Designing a minibinder against the phosphohistidine phosphatase SixA

The chemical problem at this site is to cover a patch of greasy side chains while also satisfying the polar backbone that runs through it. The target is SixA, a phosphohistidine phosphatase from Chloroflexota, and the site combines a strand rich in leucine and tryptophan with neighbouring loops and helices, one bearing arginines. All structures and outcomes here are computed, so a change in binding is a prediction and never a measurement.

Target sequence: MELYFLRHGVAAEAAPEGGGDADRRLTKDGIIKMKAAARGMRRLGLKIDVLLSSPLARAHETAQIVARELGAELQLSDALAPGCDLTRLLDLLGEHRIAERVMFVGHEPDFSTLISVLTGGGQVQLKKGSLARVDIEVLEAGTGVLAWLLAPRVLRALE

Starting binder, 63 residues: MKSKKLLTAVALDEKEGKKIEAKLEKGQREVILNGKKYKVILESAPFKNKDGEDMYSFVLEPL

Structure prediction before any mutation:
């Protein structure tokens, strides 16, 4: 199966009136850049069976942009909120057993840690809007391969 | 108008990645990987694999 890890786009430093960290939205420029990156994902021919997102506003907005461009079904999962670990990720994947190509939208340092655990080590860092693909047959630590890691500027340049 | 070709991405080890970078420095973008021809569109920043070695991600157009 193919697991895609997308870090949310660039978000405002402050939440909207009366909100907390979870309510911080993408910046106007972050939205523009994420739309361009999503068109770049289309140029790569990405076919996503289910797109799963952290419920935090910046992740949800990122996921909406990508899901619209790729025609993917979007679902929110609290498992992808900050603090996502391998146990939560595997439990979430257990709810989507027939999916071959799953995209996650979420946060650092969770995603770099999950990629390292799944692939048996390594040192990856996802910038906001970075996309990584992990290929895996057995859903266990150390069994995956990091197929590639693309910076957001590379995705935007493909459109 | 003709439709745009789909692109592909790959991560290559340091040996293969540096060969492609050397071609790009000479203005050459055509490469052969696994017997197939590609045009190199872009290179992404490297990442470290489990052995601490640099891996090089490229976006390629099939020829």
């Amino acid at each position: 199966m193919e697991l895609y890890f997308l870090r949310h786009g660039v978000a405002a430093e402050a939440a909207p009136e009366g909100g907390g960290d979870a309510d911080r939205r993408l910046t106007k420029d972050g939205i523009i850049k994420m739309k361009a990156a999503a068109r770049g994902m289309r140029r790569l021919g990405l076919k996503i069976d289910v797109l799963l997102s952290s419920p935090l506003a910046r992740a949800h907005e990122t996921a909406q942009i990508v899901a619209r461009e790729l025609g993917a079904e979007l679902q929110l999962s609290d498992a992808l909120a900050p603090g996502c670990d391998l146990t939560r990720l595997l439990d979430l994947l257990g709810e989507h057993r027939i999916a071959e190509r799953v995209m996650f939208v979420g946060h650092e340092p969770d995603f770099s840690t999950l990629i390292s655990v799944l692939t048996g080590g390594g040192q990856v860092q996802l910038k906001k809007g970075s996309l990584a693909r992990v290929d895996i047959e057995v859903l266990e630590a150390g069994t995956g391969v990091l197929a590639w890691l693309l910076a957001p500027r590379v995705l935007r340049a493909l459109e | 108008m003709k439709s745009k070709k789909l692109l592909t991405a790959v991560a290559l080890d340091e040996k293969e990645g540096k060969k492609i970078e050397a071609k790009l420095e000479k203005g050459q973008r055509e490469v052969i990987l696994n017997g197939k021809k590609y045009k190199v569109i872009l290179e992404s920043a490297p990442f470290k694999n489990k052995d601490g070695e640099d891996m090089y991600s490229f976006v390629l157009e099939p020829l």

The binder's N-terminal loop lies against target Arg43 and Gly45. Its first strand meets target Ala147 and Trp148, while its third and fourth strands cover the target from Leu146 to Leu158 and reach the loop around Gln123. Mutations are always in the binder, and each round is compared with the reference, meaning the best design so far.

Round 1 is p.Leu7Met/p.Ser44Leu. Leu7 pairs its backbone with target Arg43 and rests against Arg43 and Leu158, while Ser44 contacts target Leu150 and hydrogen bonds to the Ala151 backbone. The variant scores far below the reference, and no reliable complex emerges. Leucine cannot replace the serine hydroxyl, and methionine is more flexible than leucine, so either change could be responsible.

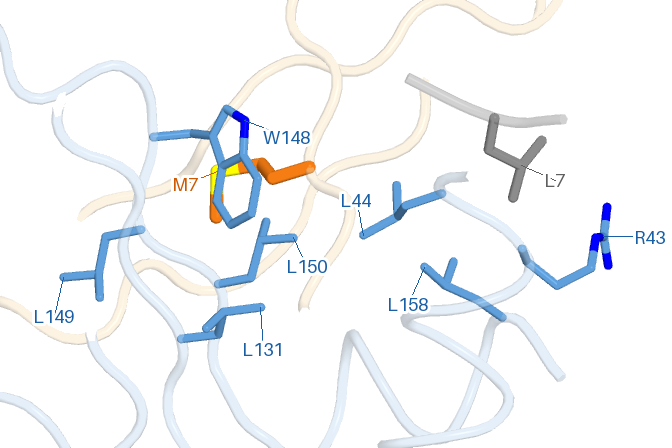
p.Leu7Met laid onto the reference pose near target Arg43 and Leu158, with the old side chain gray, the new one orange and target residues blue. In every panel, a dashed line is a polar contact in that particular model; the text follows the consensus of the predictions, so the two can differ.

Round 2 brings p.Asn34Asp/p.Ser57Thr. Loop residue Asn34 has no lasting target contact, and Ser57, on the fourth strand, hydrogen bonds to the backbone of target Leu149. Predicted binding is essentially unchanged, and the reference stays. Asp34 remains out of contact, while Thr57 only grazes target Trp148, Leu149 and Leu150. Binder Ala9 takes over from Val59 in touching target Leu150, so gains and losses may cancel.

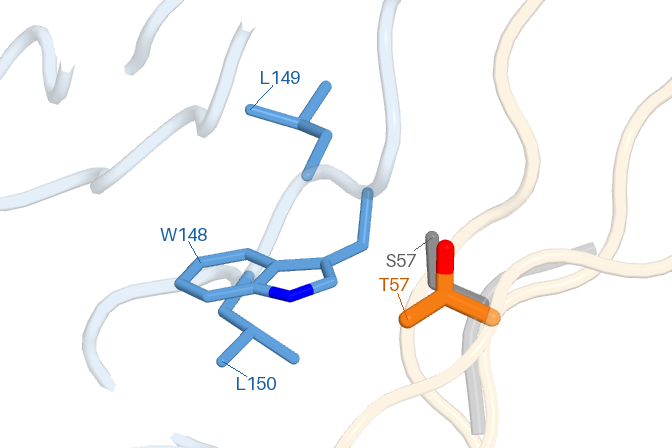
p.Ser57Thr beside target Trp148, Leu149 and Leu150.

In round 3, p.Leu6Pro/p.Glu43Ala/p.Ser44Asp alters Leu6, which lies on target Gly45, Glu43, which skims target Arg153 and Val154, and Ser44 with its bond to target Ala151. The modelled interface deteriorates sharply, leaving the binder's placement uncertain. Aspartate would put a charge beside a hydrophobic patch, and proline may distort the loop.

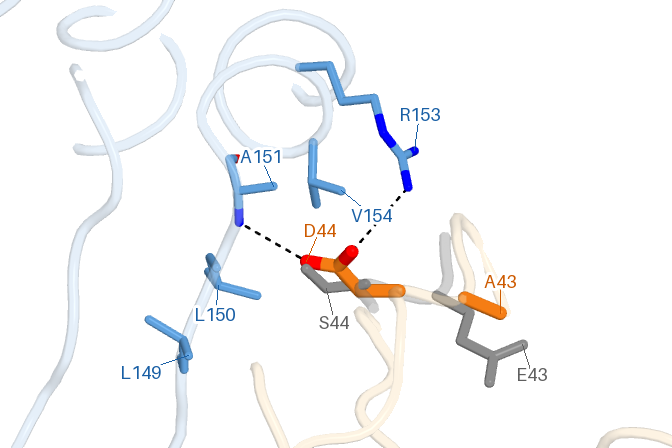
p.Ser44Asp and p.Glu43Ala near target Leu150, Ala151, Arg153 and Val154.

Round 4, p.Lys5Phe/p.Leu7Met, changes two loop residues that hydrogen bond with target Arg43. It is predicted to bind much worse, with no trustworthy pose. Backbone bonds can in principle survive a new side chain, but these substitutions may shift the loop that presents them. Met7 recurs here, though again with a partner.

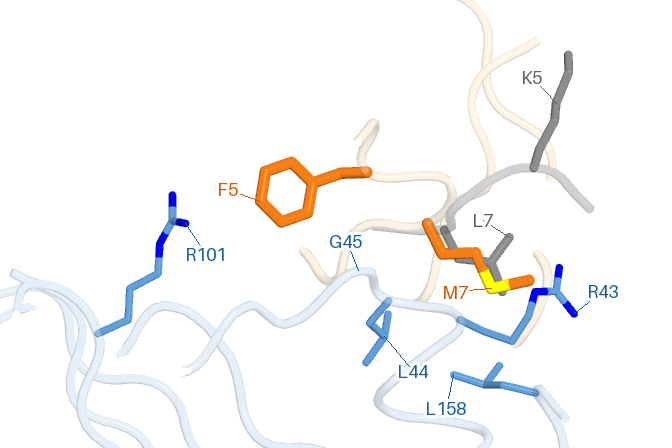
p.Leu7Met and p.Lys5Phe overlaid on the reference pose near target Arg43, Gly45 and Leu158.

Round 5 tests p.Asn49Pro/p.Ser57Tyr. Asn49 brushes target Gly122, and Ser57 bonds to target Leu149. The pair is predicted to be severely damaging, and the complex is poorly defined. A tyrosine ring probably needs more room than the serine's position offers, while proline removes a backbone NH from the third strand.

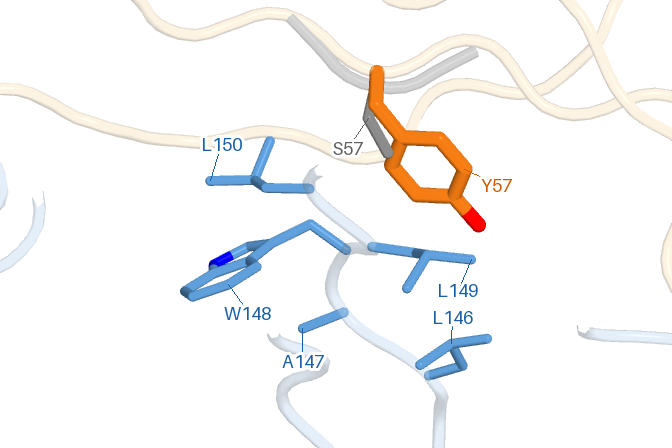
p.Ser57Tyr superimposed on the reference pose beside target Trp148, Leu149 and Leu150.

Round 6 combines p.Glu43Asn/p.Phe47Met/p.Ser57Ala. Besides the peripheral Glu43 and the hydrogen-bonding Ser57, this involves Phe47, whose ring nestles among target Val124, Leu146, Trp148 and Leu149. Predicted binding is far weaker, and no convincing arrangement is found. Methionine lacks the ring's broad face and alanine has no hydroxyl, both plausible costs.

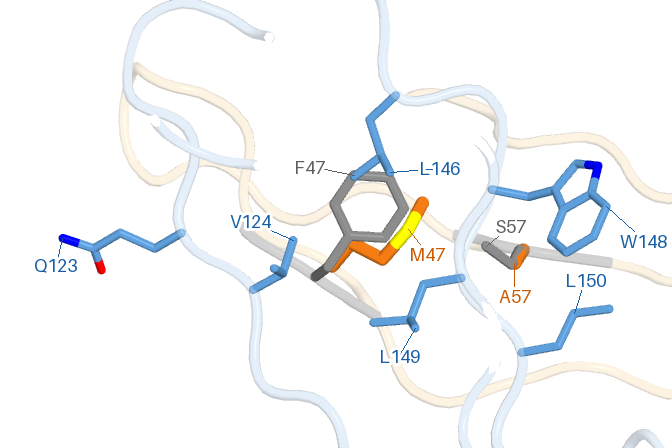
p.Phe47Met and p.Ser57Ala with target Val124, Leu146, Trp148 and Leu149.

For round 7, the mutations are p.Ala9His/p.Lys48Met. Ala9 sits against target Trp148, and Lys48 pairs backbones with target Gln123. This design scores well below the reference and cannot be placed with confidence. Histidine may crowd the tryptophan where a methyl group fits, although the lysine change cannot be excluded.

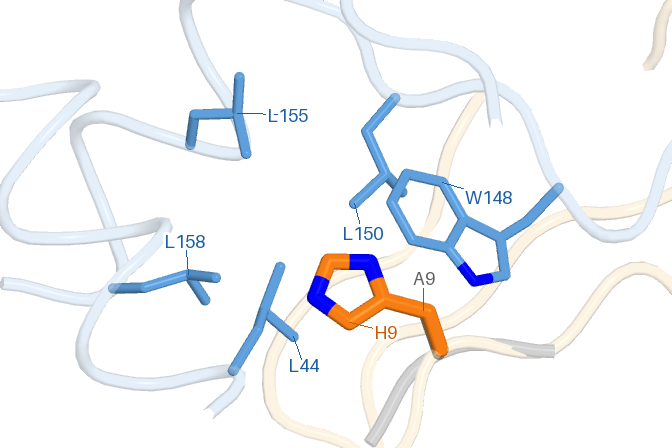
p.Ala9His laid onto the reference pose near target Trp148 and Leu150.

Round 8 is p.Thr8Leu/p.Glu43Gln/p.Lys48Thr. Thr8 lightly touches target Leu44, Glu43 skims target Arg153 and Val154, and Lys48 has its backbone bond to target Gln123. The variant is predicted to bind far worse. Yet Leu8 still brushes Leu44, Gln43 still brushes Val154, and Thr48 keeps the backbone bond. Such small contact changes do not explain the drop.

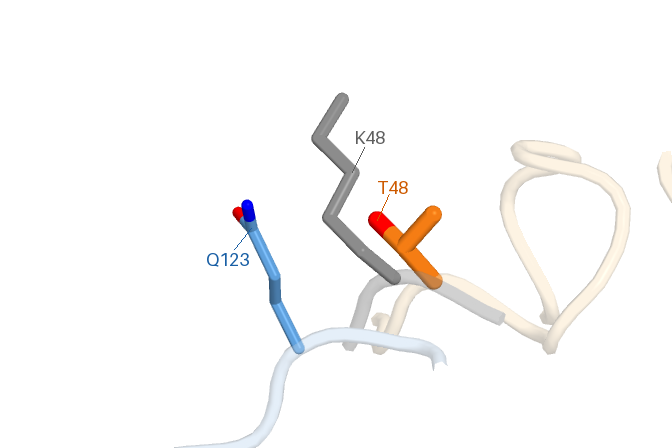
p.Lys48Thr next to target Gln123.

Round 9 introduces p.Leu6Ile/p.Glu43Asp/p.Lys50Leu, where Leu6 covers target Gly45, Glu43 lies at the rim, and Lys50 leans on target Gly121. The modelled interface deteriorates badly, to the point that no pose is dependable. Isoleucine branches nearer the backbone and leucine removes a loop charge, but no cause stands out.

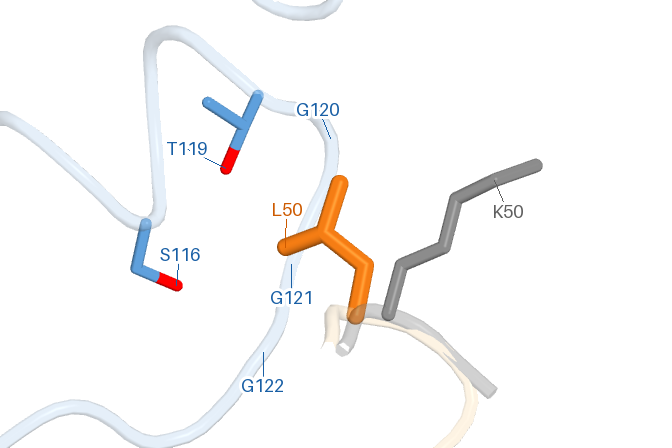
p.Lys50Leu overlaid on the reference pose near target Gly120, Gly121 and Gly122.

In round 10, p.Ala9Met/p.Ile41Leu replaces the alanine against target Trp148 and an isoleucine that just reaches target Leu158. Predicted binding is much weaker, without a well-defined complex. As with histidine, a larger residue at position 9 may hold the strand away from the tryptophan, even when it is hydrophobic.

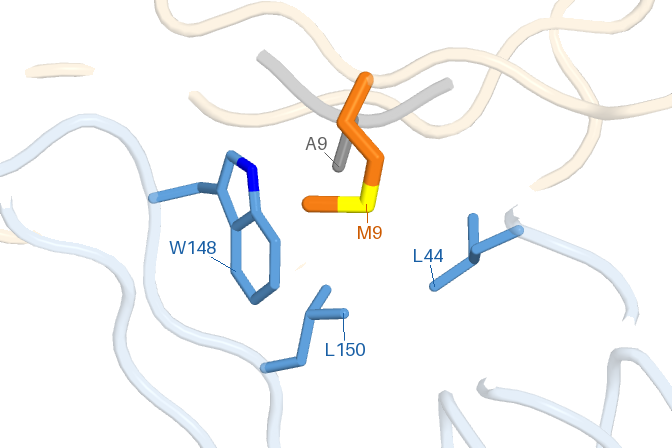
p.Ala9Met with target Leu44, Trp148 and Leu150.

Round 11, p.Leu7Arg/p.Phe47Leu, concerns the leucine against target Arg43 and Leu158 and the ring beside target Trp148. It is predicted to be highly damaging, and the binder finds no clear position. Arg7 would bring positive charge up to the target's arginine, while Leu47 would likely cover less of the hydrophobic cluster.

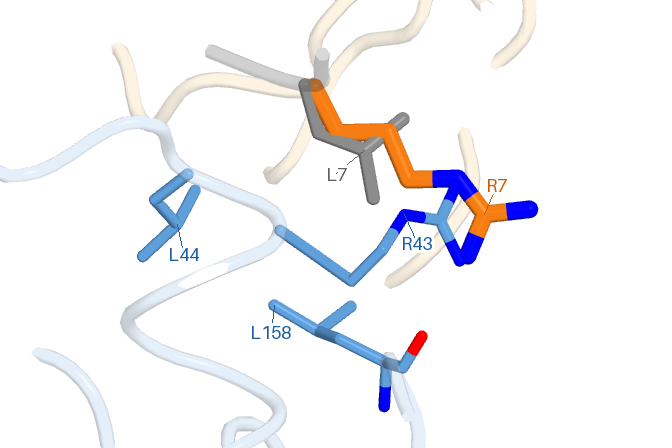
p.Leu7Arg superimposed on the reference pose near target Arg43, Leu44 and Leu158.

Round 12 makes p.Leu7Phe/p.Ala11Arg/p.Leu42Ala. Along with Leu7, it changes Ala11, which touches target Trp148 and pairs backbones with Ala147, and Leu42, which rests on target Val154 and Ala157. The result scores far below the reference, with an unresolved binding mode. Extra bulk at position 7 or 11 is a plausible cause, but the three effects cannot be separated.

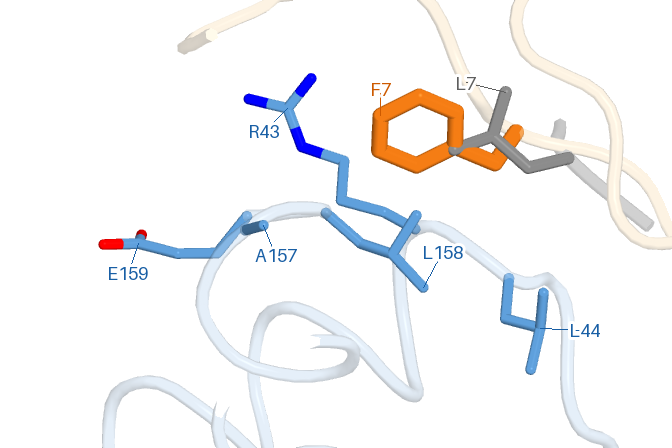
p.Leu7Phe among target Arg43, Leu44, Ala157 and Leu158.

Round 13 is p.Ala11Val/p.Lys23Arg, pairing the alanine beside target Ala147 and Trp148 with a helix lysine that makes no persistent target contact. The design is predicted to bind much worse and yields no credible pose. Since Lys23Arg is conservative and outside the interface, the likelier explanation is that even valine is too large at position 11.

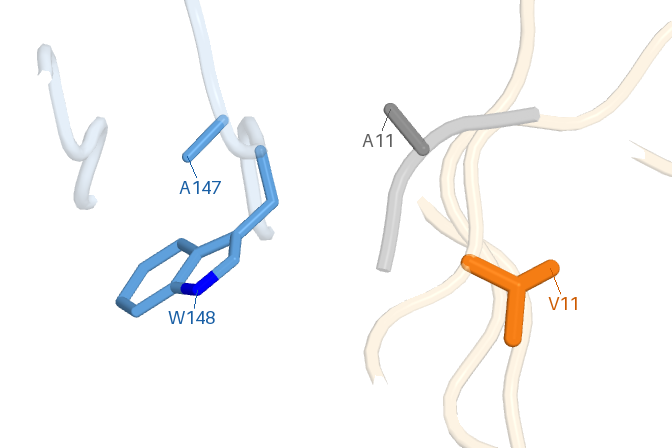
p.Ala11Val beside target Ala147 and Trp148.

Round 14 tries p.Lys4Glu/p.Leu7Asn/p.Ser57Pro. Lys4 lies against target Arg43 despite their like charges, Leu7 contacts the same arginine and Leu158, and Ser57 bonds to target Leu149. The modelled interface deteriorates severely, and the placement becomes unreliable. Glutamate might suit the arginine, but any benefit could be swamped by a polar residue at position 7 and a proline within a strand.

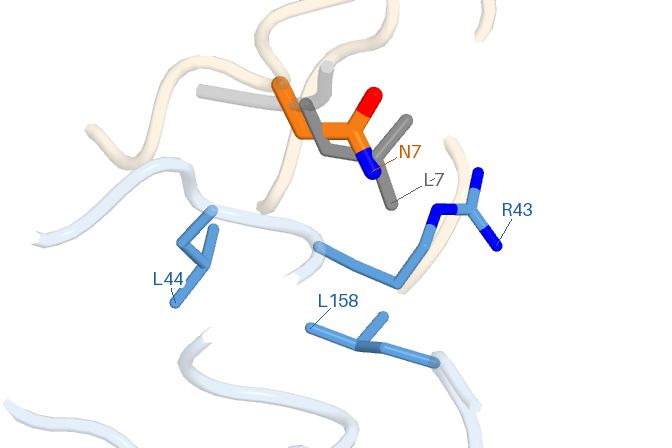
p.Leu7Asn laid onto the reference pose near target Arg43, Leu44 and Leu158.

In round 15, p.Lys5Ile/p.Ser57Asn changes the residues that hydrogen bond with target Arg43 and Leu149, respectively. Predicted binding is far weaker, and no firm pose results. Asparagine can donate a hydrogen bond, but its longer reach may misplace the donor, and isoleucine may alter the loop.

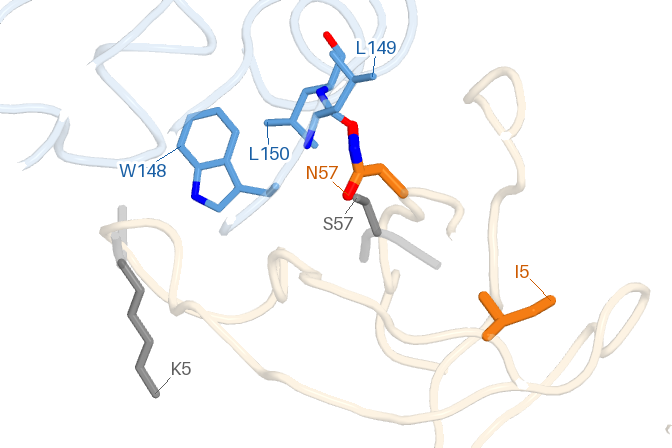
p.Ser57Asn and p.Lys5Ile, with target Trp148, Leu149 and Leu150 drawn.

Round 16 is p.Pro46Thr/p.Ser57Thr. Pro46, in the third strand, has no lasting target contact, while Ser57 bonds to the backbone of target Leu149. The pair is predicted to be advantageous and becomes the new reference. Thr57 keeps the hydrogen bond and also presses against Leu149, which Thr46 grazes. Binder Ala45 now meets target Leu149, Ser44 reaches target Val154, and Ala9 reaches target Leu150. In exchange, Ala11 loses its backbone bond to target Ala147, Leu42 leaves target Ala157, and Lys50 leaves target Gly121.

Thr57 brought no net gain alongside Asp34, so the benefit may depend on Thr46. Replacing proline could let the strand settle closer to the target, where threonine at 57 offers both a hydroxyl and a methyl group.

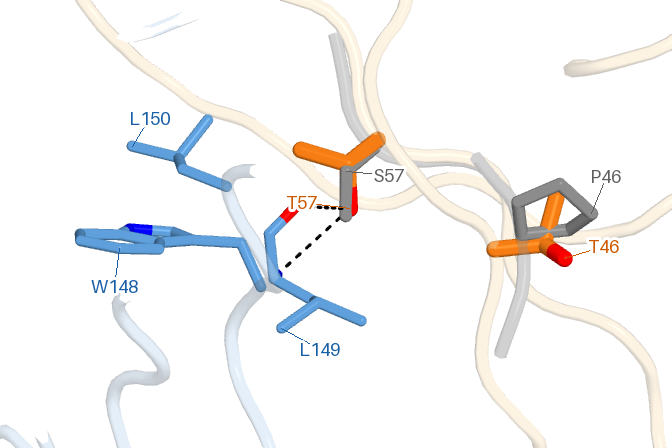
p.Ser57Thr and p.Pro46Thr near target Trp148, Leu149 and Leu150.

Round 17 applies p.Leu7Phe/p.Ala11Met/p.Ser44Ala to this reference. Leu7 contacts target Arg43 and Leu158, Ala11 touches target Trp148, and Ser44 now bonds to the backbones of target Leu149 and Ala151 while contacting Leu150 and Val154. The variant scores far below the reference, with no dependable complex. Alanine removes the bonding hydroxyl, and the other two mutations add bulk where space seems limited.

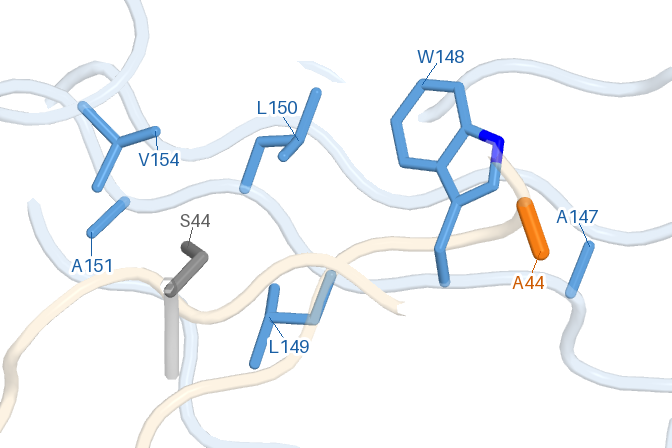
p.Ser44Ala overlaid on the reference pose near target Leu149, Leu150, Ala151 and Val154.

Round 18 is p.Met1Ser/p.Leu42Ala/p.Glu43Leu. Met1 makes no regular target contact, Leu42 rests on target Val154, and Glu43 skims target Arg153 and Val154. This design is predicted to bind better, and all three mutations are carried forward. Ser1 stays out of contact, while Ala42 and Leu43 only brush Val154. The contacts do not explain the gain, though leucine may suit the strand better than glutamate. Ala42 is evidently acceptable here, which shifts suspicion in round 12 toward its partners.

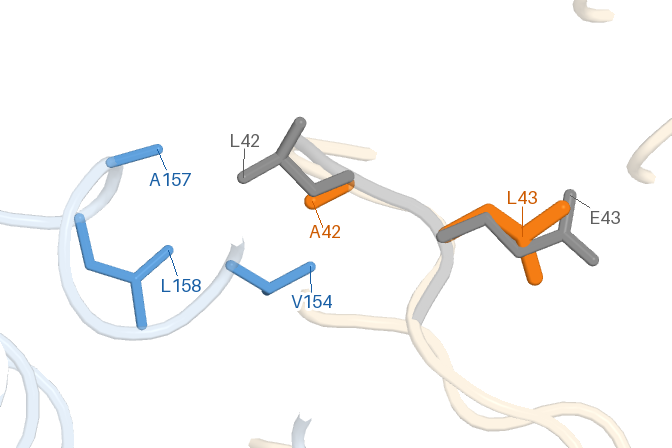
p.Leu42Ala and p.Glu43Leu near target Val154, Ala157 and Leu158.

Round 19, p.Ser3Asn/p.Glu30Leu/p.Lys37Arg, changes residues in the N-terminal loop, second strand and third strand, none in steady contact with the target. The set is predicted to be tolerated, scoring about level with the reference, and is not kept. The new side chains also stay clear of the target, which fits the lack of change.

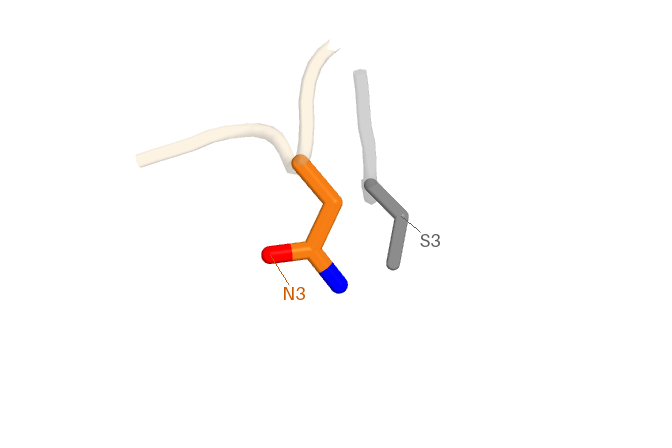
p.Ser3Asn, with no target residue close enough to be drawn.

The best design overall comes from round 18 and carries p.Met1Ser/p.Leu42Ala/p.Glu43Leu/p.Pro46Thr/p.Ser57Thr. It is predicted to bind far better than the starting binder, and its interface is modelled with confidence.

Final binder: SKSKKLLTAVALDEKEGKKIEAKLEKGQREVILNGKKYKVIALSATFKNKDGEDMYTFVLEPL

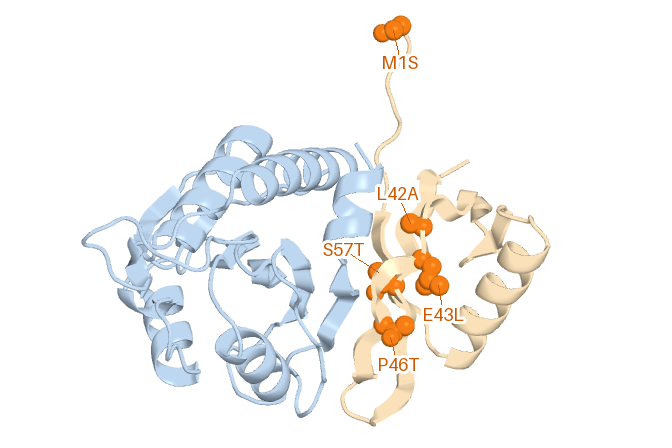
The whole final complex, with the target pale blue, the binder pale orange and the side chains that differ from the start as orange spheres.

The predictions favor a binder that fits closely over target Trp148, Leu149 and Leu150, bearing in mind that no mutation is tested alone. That means an aromatic ring at binder position 47, small alanines at 9 and 11, and short hydroxyl side chains, Ser44 and Thr57, that can bond to the target backbone while fitting among its hydrophobic groups. They also favor keeping Leu7 between target Arg43 and Leu158, along with the backbone bonds from Lys5 and Leu7 to target Arg43 and from Lys48 to target Gln123. Threonine at 46 accompanies Thr57 in one predicted gain, and alanine and leucine at the rim positions 42 and 43 feature in the other. The changes to avoid, on these predictions, are extra bulk against the tryptophan, replacing Leu7 or Phe47, losing the hydroxyl at 44 or 57, and putting new prolines into contacting segments.